The target is a DUF3783 domain-containing protein from Thermococcus.

Target sequence: MKLLLIGFTEEEIERIAKLGYPILPVPEHFRKLTLTEILERTTEDGNLDWTGERFVIMHDLDNEGIKRVIGDVRKLAEGRVIFATTTETNLSWTLEELLEELRREDEYFRAVREAKKQTRGKRGLFLDIGNVK

Starting binder sequence: GEPRTYRISATVVLAFDDDDDVYVKQQIEVEVTSDDTIELTFTLAGGITVTFLVDLSGDEPEVTLVDVSDPDRVRYIRVRIERL

Backbone model:
């Protein structure tokens, strides 16, 4: 179980550290490492608020743990946080690949949510399947 | 026929409370030598699964969602298939 903190300031990291979760603040020079490689690292000095957004990547948590982490971190962060999990397949991705995909998906998902609010539509599964040419 | 490789990328958003969204991003590469149908199951956070049927028999791949183990928690699924 571990939380990767990307894009947080040192002050935010100090507050989050007091929660008692296993955390790893991720400096910019880890950006080309895979998630597997990052999970094997320990804390290193470096540029910590390098992404312009805040990400928490959660590794090996159950649903109760995920729910708790989201609630706790949002109270301490100074802005919007994108929460994601590791998966069997994304552990082999580089961090920068994952973050770029997360940015794109977050932008798209937020647009979908906003459209549903305007129509007062039912809460239902949004399903979008397509081919990349 | 000639081997074909596809990259199948899935993004799932799990909802734990109203604005508590978690992104689960997965990707696999599949090599096929025939025009078969395959079943893919992605395991998400908390043991939640989504299962797709991928039909490769036509001109373009067709993907159908056939199961979600916890439908109340899954709010968003986006799948992209790319031929490599």
């Amino acid at each position: 179980m571990k939380l990767l903190l990307i894009g947080f300031t040192e002050e935010e990291i100090e507050r989050i550290a007091k929660l008692g979760y296993p955390i790893l603040p991720v400096p910019e020079h880890f950006r080309k490492l895979t998630l597997t490689e990052i999970l094997e690292r320990t804390t290193e000095d470096g540029n910590l608020d390098w992404t312009g957004e805040r990400f928490v990547i959660m590794h090996d948590l159950d649903n109760e743990g995920i729910k708790r982490v989201i609630g706790d971190v949002r109270k301490l962060a100074e802005g919007r946080v994108i929460f994601a999990t590791t998966t069997e397949t994304n552990l082999s991705w580089t961090l920068e690949e994952l973050l770029e995909e997360l940015r794109r998906e977050d932008e798209y998902f937020r647009a979908v949510r906003e459209a549903k609010k305007q129509t007062r539509g039912k809460r239902g599964l949004f399903l979008d399947i397509g081919n990349v040419k | 026929g000639e081997p074909r490789t596809y990259r199948i990328s899935a993004t799932v958003v799990l909802a734990f409370d109203d604005d508590d969204d978690v992104y689960v991003k997965q990707q696999i590469e599949v090599e096929v030598t025939s025009d078969d149908t395959i079943e893919l199951t992605f395991t998400l956070a908390g043991g939640i699964t989504v299962t797709f049927l991928v039909d490769l028999s036509g001109d373009e791949p067709e993907v159908t969602l056939v199961d979600v183990s916890d439908p109340d928690r899954v709010r968003y699924i986006r799948v992209r298939i790319e031929r490599l």

All structures described here, like every gain, loss or neutral effect, are computed rather than measured.

The first design combines D19S and Y76R in the binder and is predicted to bind more weakly. In a loop, S19 hydrogen-bonds to target R74 but lacks the aspartate's salt bridge to R113. On strand 6, R76 loses the tyrosine's contacts with target E105 and Y108 and brings positive charge near R113. Either change could account for the loss.

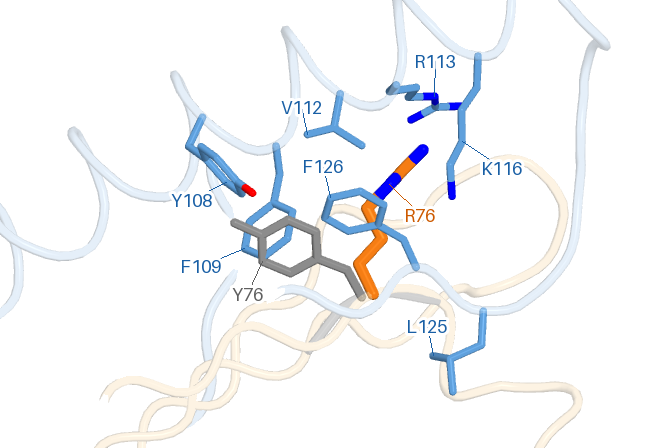
Y76R near target F109, R113 and F126, with the old side chain gray, the new one orange and target residues blue. Dashes in these pictures mark polar contacts in a single prediction; the text goes by what most predictions agree on, which may be fewer bonds.

With Y76H alone, predicted affinity falls. Histidine still lies against target F109 and F126 and adds V112, but gives up Y108 and the hydrogen bond to E105. The smaller ring probably gains too little in return.

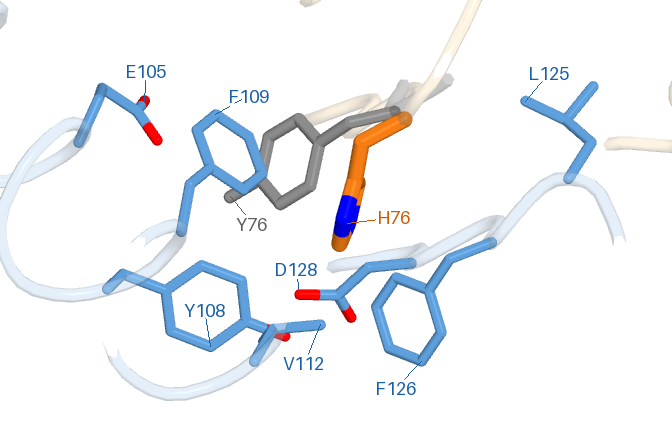
Y76H beside target E105, Y108, F109, V112 and F126.

D18G leaves predicted affinity about the same. Neither residue at this loop position makes a lasting contact with the target, which may explain the tolerance. The starting sequence remains the best design so far.

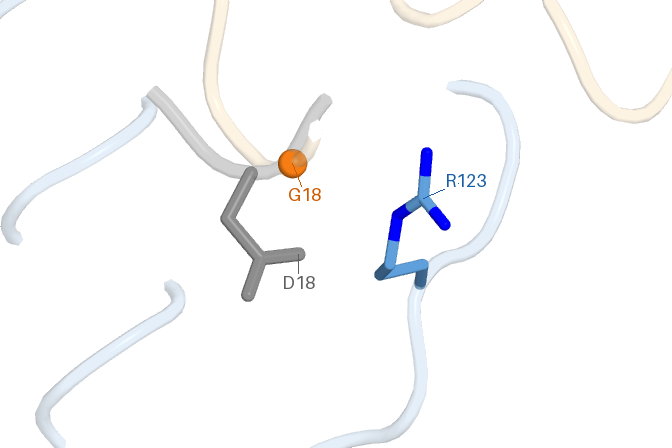
D18G shown with target R123.

Together, A45M and V63Q are predicted to destabilize the complex severely. On strand 3, M45 keeps target T85 and also reaches I66, while on strand 5, Q63 takes over the valine's contact with target I129. Crowding by methionine or a polar amide against a hydrophobic side chain could be responsible, but the two cannot be separated.

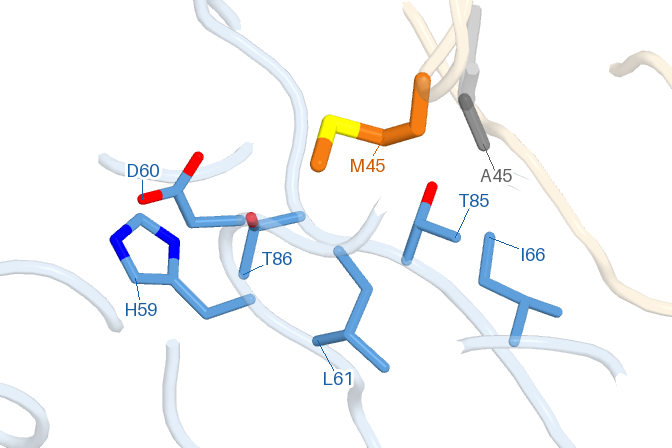
A45M among target L61, I66 and T85.

The pair Q27K and R80Q is predicted to be roughly neutral and is not kept. On strand 2, K27 preserves the contacts with target T89 and W93 and adds salt bridges to E97 and E101. On strand 6, Q80 loses the arginine's salt bridge and hydrogen bond to target D128. The gain and loss may cancel.

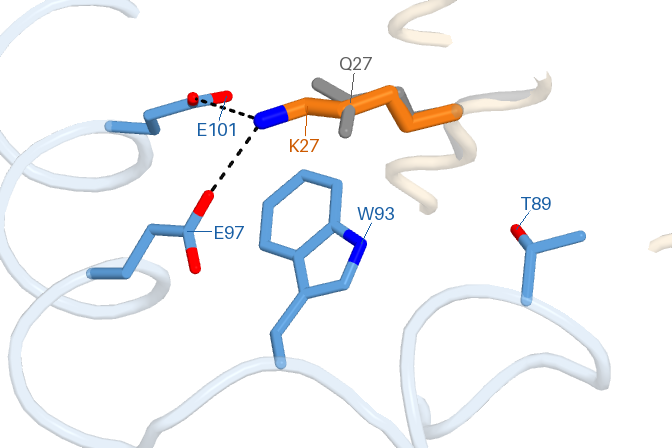
Q27K with target T89, W93, E97 and E101.

Combining F16I with G46A gives a much poorer predicted binder. On strand 1, I16 still meets target I66 and K67 but exchanges N63 for I70, while the loop residue A46 settles against target N63. This helical surface may prefer an aromatic ring, or the loop may need glycine's flexibility.

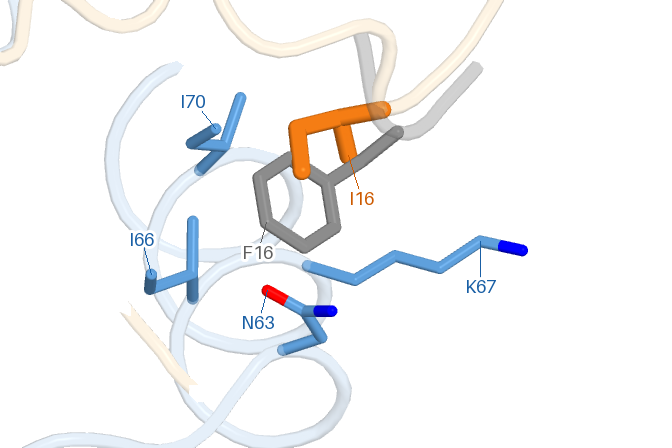
F16I facing target N63, I66, K67 and I70.

With V13E and R80H, predicted affinity falls sharply. The binder cannot be placed reliably, so only the former contacts offer clues. V13, on strand 1, rests on target F109, where a carboxylate is probably unwelcome, and histidine is unlikely to reproduce the salt bridge from binder R80 to target D128.

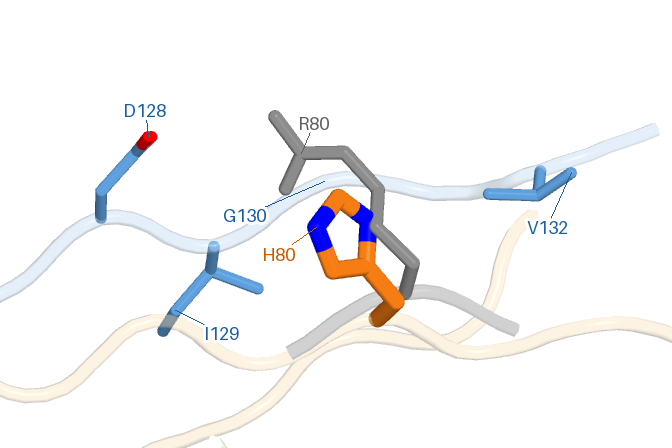
R80H shown with target D128, G130 and V132.

Y76F with I77L is expected to hurt binding. F76 retains target F109 and F126 but loses Y108 and, lacking a hydroxyl, the bond to E105. L77 maintains the backbone pairing with target F126 and D128 and touches L127, but no longer L125. Sparser packing along strand 6 is a plausible cause.

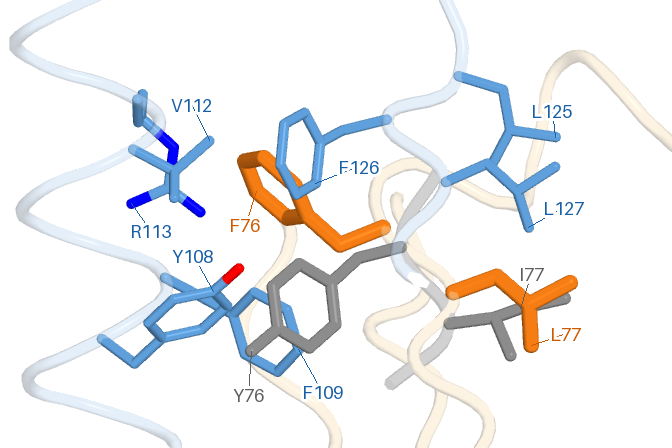
Y76F and I77L alongside target Y108, F109, L125, F126 and L127.

Paired instead with A45R, Y76F again yields a poorer predicted binder. The ring now keeps all its aromatic partners, though the hydrogen bond to target E105 is still missing. R45 stays on target T85 and bonds to the backbone of L61. The absent hydroxyl may contribute in both designs, but neither isolates it.

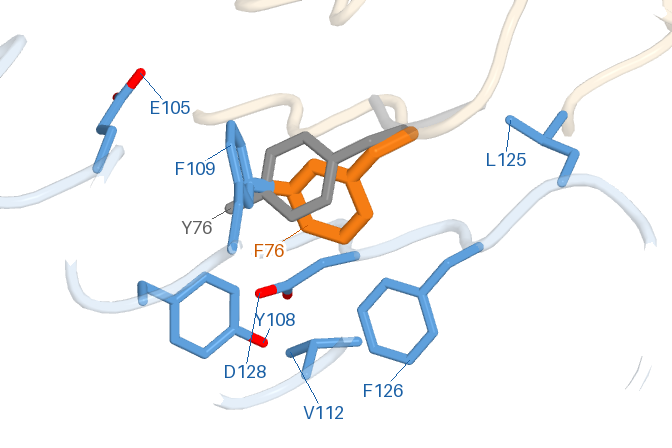
Y76F near target E105, Y108, F109 and F126.

The design carrying V74E and V79A is predicted to bind far more weakly, and its position on the target is uncertain. In the starting complex, the loop residue V74 only grazes target L125, whereas V79 pairs its backbone with target D128 and G130 and leans on I129. Alanine could weaken that packing, and glutamate may be poorly suited to a site near leucine.

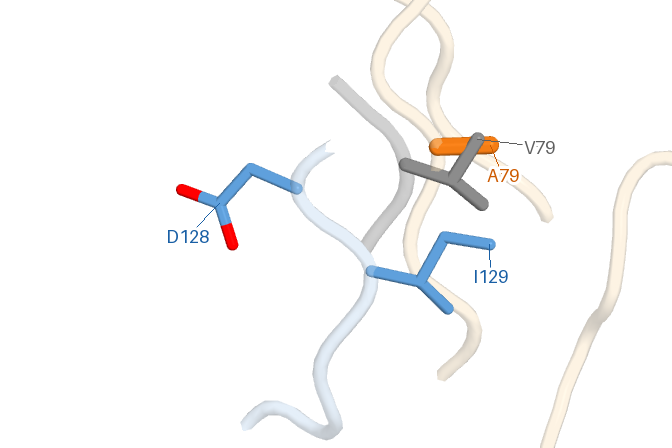
V79A, overlaid on the earlier design's pose, with target D128 and I129.

Q27E and R75K together are predicted to destabilize the complex. Both positions keep their backbone hydrogen bonds, to target T89 and F126 respectively. However, K75 lies close to the like-charged target R113, and E27 occupies a position from which lysine reaches target E97 and E101. Repulsion is possible at either site.

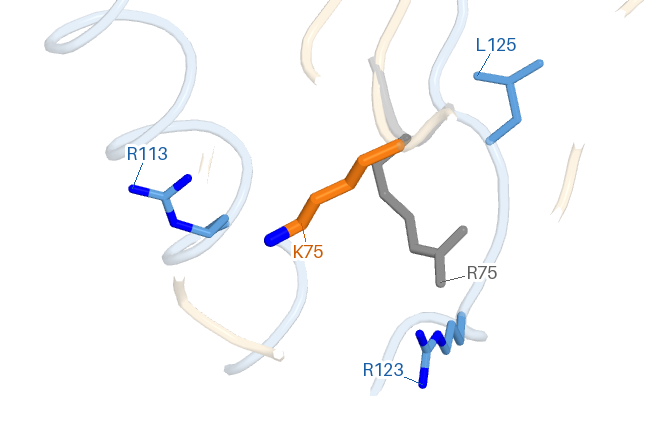
R75K with target R113, R123 and L125.

Predicted affinity also falls with L65Y and R83A. On strand 5, L65 contacts target L127, but tyrosine finds no stable partner. Position 83, near the binder's C-terminus, goes from no lasting contact to brushing target V132. Lost leucine packing seems the likelier cause, although it is not tested alone.

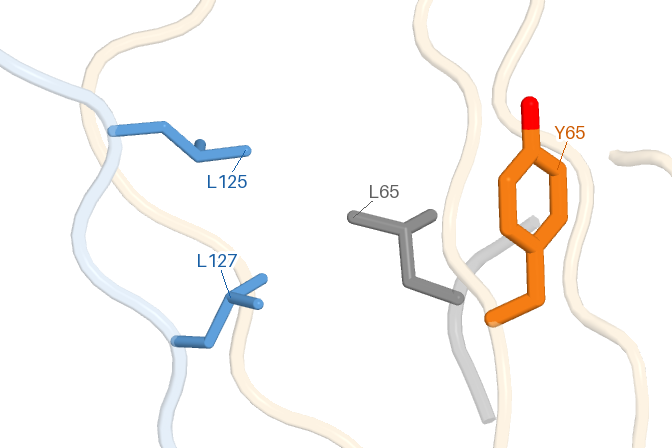
L65Y shown with target L125 and L127.

The single substitution Y76E is predicted to stabilize the complex, giving a new best design so far. Glutamate gives up target E105 and Y108, remains against F109 and F126, and forms salt bridges with R113 and K116. Charge complementarity thus appears to repay the loss of tyrosine's contacts, a compensation that arginine, histidine and phenylalanine do not offer.

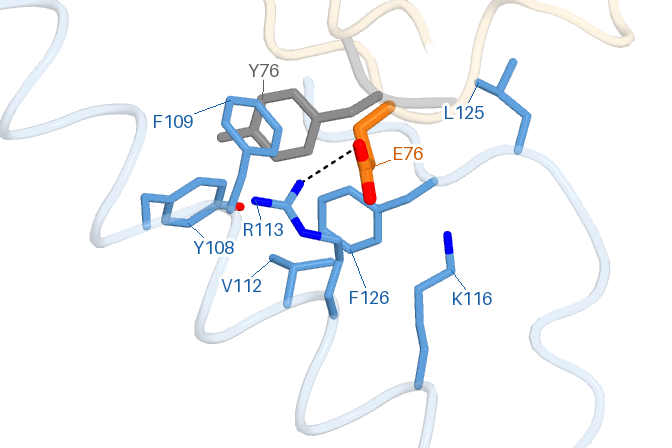
Y76E among target F109, R113, K116 and F126.

On this background, F16Y and D21E make a better predicted binder, and both are carried forward. Y16 preserves the ring's packing against target N63, I66 and K67 and adds a hydrogen bond to N63. On strand 2, E21 behaves much like the aspartate, bridging to target R80 and R113 while lying near the acidic D106. The new hydrogen bond is the more visible change, but either substitution may contribute.

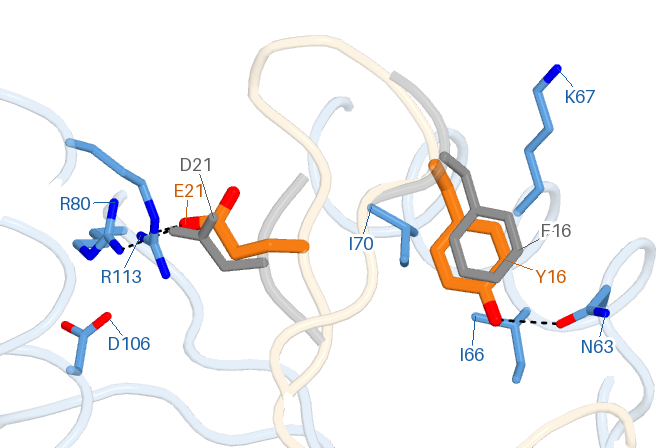
F16Y and D21E with target N63, I66, K67, R80, D106 and R113.

Introduced alone into that design, R75K has little effect on predicted affinity and is not retained. Lysine, like arginine, pairs through its backbone with target F126 and sits near R113. This hints that Q27E is the costly member of the earlier pair, although the backgrounds differ.

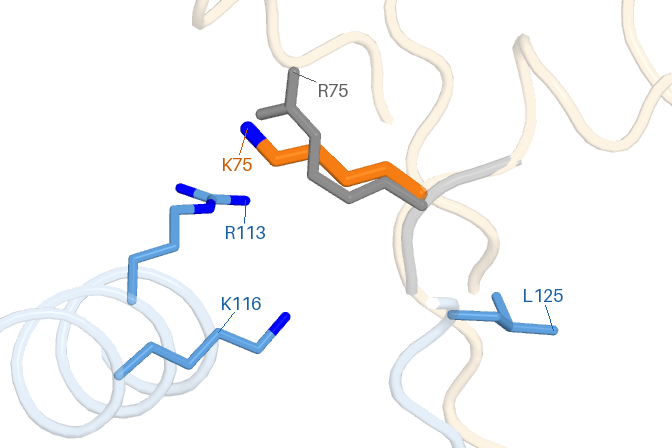
R75K near target R113, K116 and L125.

With K25P and I81V, predicted affinity rises, and both join the best design so far. On strand 2, proline forfeits the lysine's salt bridges to target E101 and E105, but keeps the backbone hydrogen bonds to T87 and N90 and nestles against W93 and, newly, L102. V81 pairs with target G130 and V132 as isoleucine does. A compact, rigid, nonpolar residue may suit position 25, though a contribution from valine cannot be excluded.

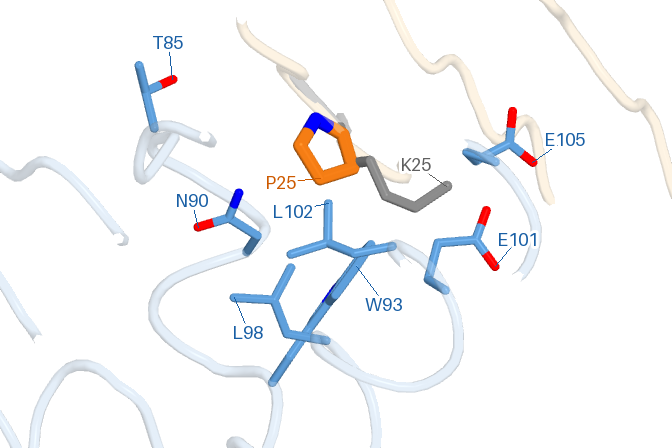
K25P among target N90, W93, E101, L102 and E105.

Adding D19Q and V81Y leaves predicted binding essentially unchanged, and neither is kept. Q19 retains the backbone hydrogen bond to target R74. Y81 keeps the strand pairing and adds packing on target G130 and N131, while binder E60 loses its hydrogen bond to N131, perhaps offsetting any benefit.

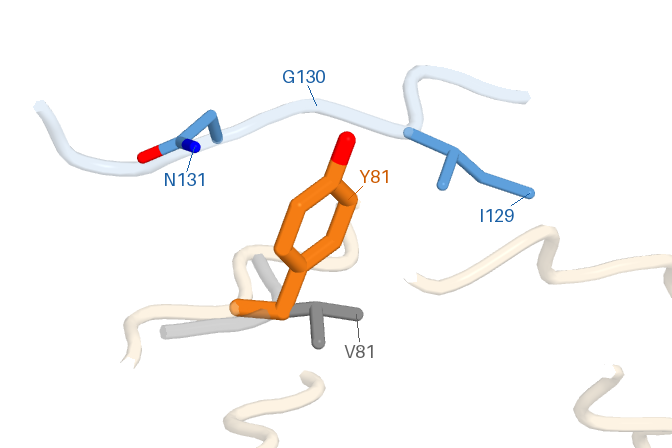
V81Y beside target I129, G130 and N131.

The best design overall carries F16Y, D21E, K25P, Y76E and I81V. It is predicted to bind far more tightly than the starting design, with a confidently modelled interface.

Its sequence is: GEPRTYRISATVVLAYDDDDEVYVPQQIEVEVTSDDTIELTFTLAGGITVTFLVDLSGDEPEVTLVDVSDPDRVREIRVRVERL

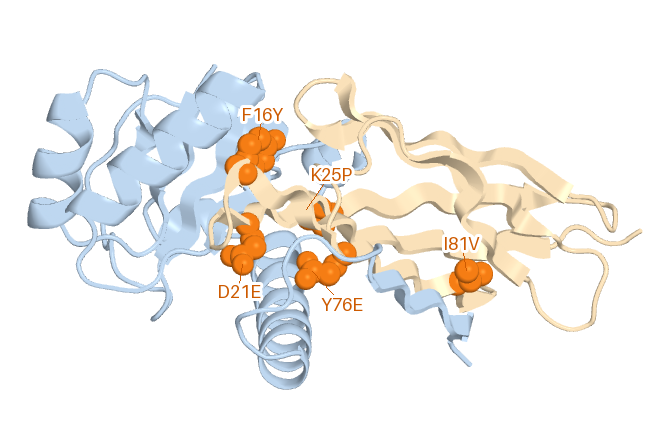
The whole final complex, with the target pale blue, the binder pale orange and side chains that differ from the start as orange spheres.

The predictions favor a binder that pairs with two of the target's strands. On binder strand 2, Y23 bonds to the backbone of target F83 and T85 and lays its ring against L102 and F109. Nearby, binder V22 meets the hydrophobic target residues M58 and I70, and binder D20 bridges to target R74. On strand 6, binder positions 75, 77, 79 and 81 pair with the target backbone from F126 to V132. Binder D20, V22 and Y23 are never varied, so their importance is inferred from contacts alone.

Around this framework, the clearest preference is for glutamate at binder position 76, facing target R113. Paired substitutions also support tyrosine at 16, an acidic residue at 21 and proline at 25, and suggest keeping aliphatic side chains at 13, 63, 65 and 79 and small residues at 45 and 46. Positions 18 and 81 appear tolerant. The predictions disfavor replacing the tyrosine at 76 without gaining a charged partner and, less certainly, removing the ring at 16 or putting polar or bulky groups where the binder's aliphatic residues meet target F109, L127 and I129.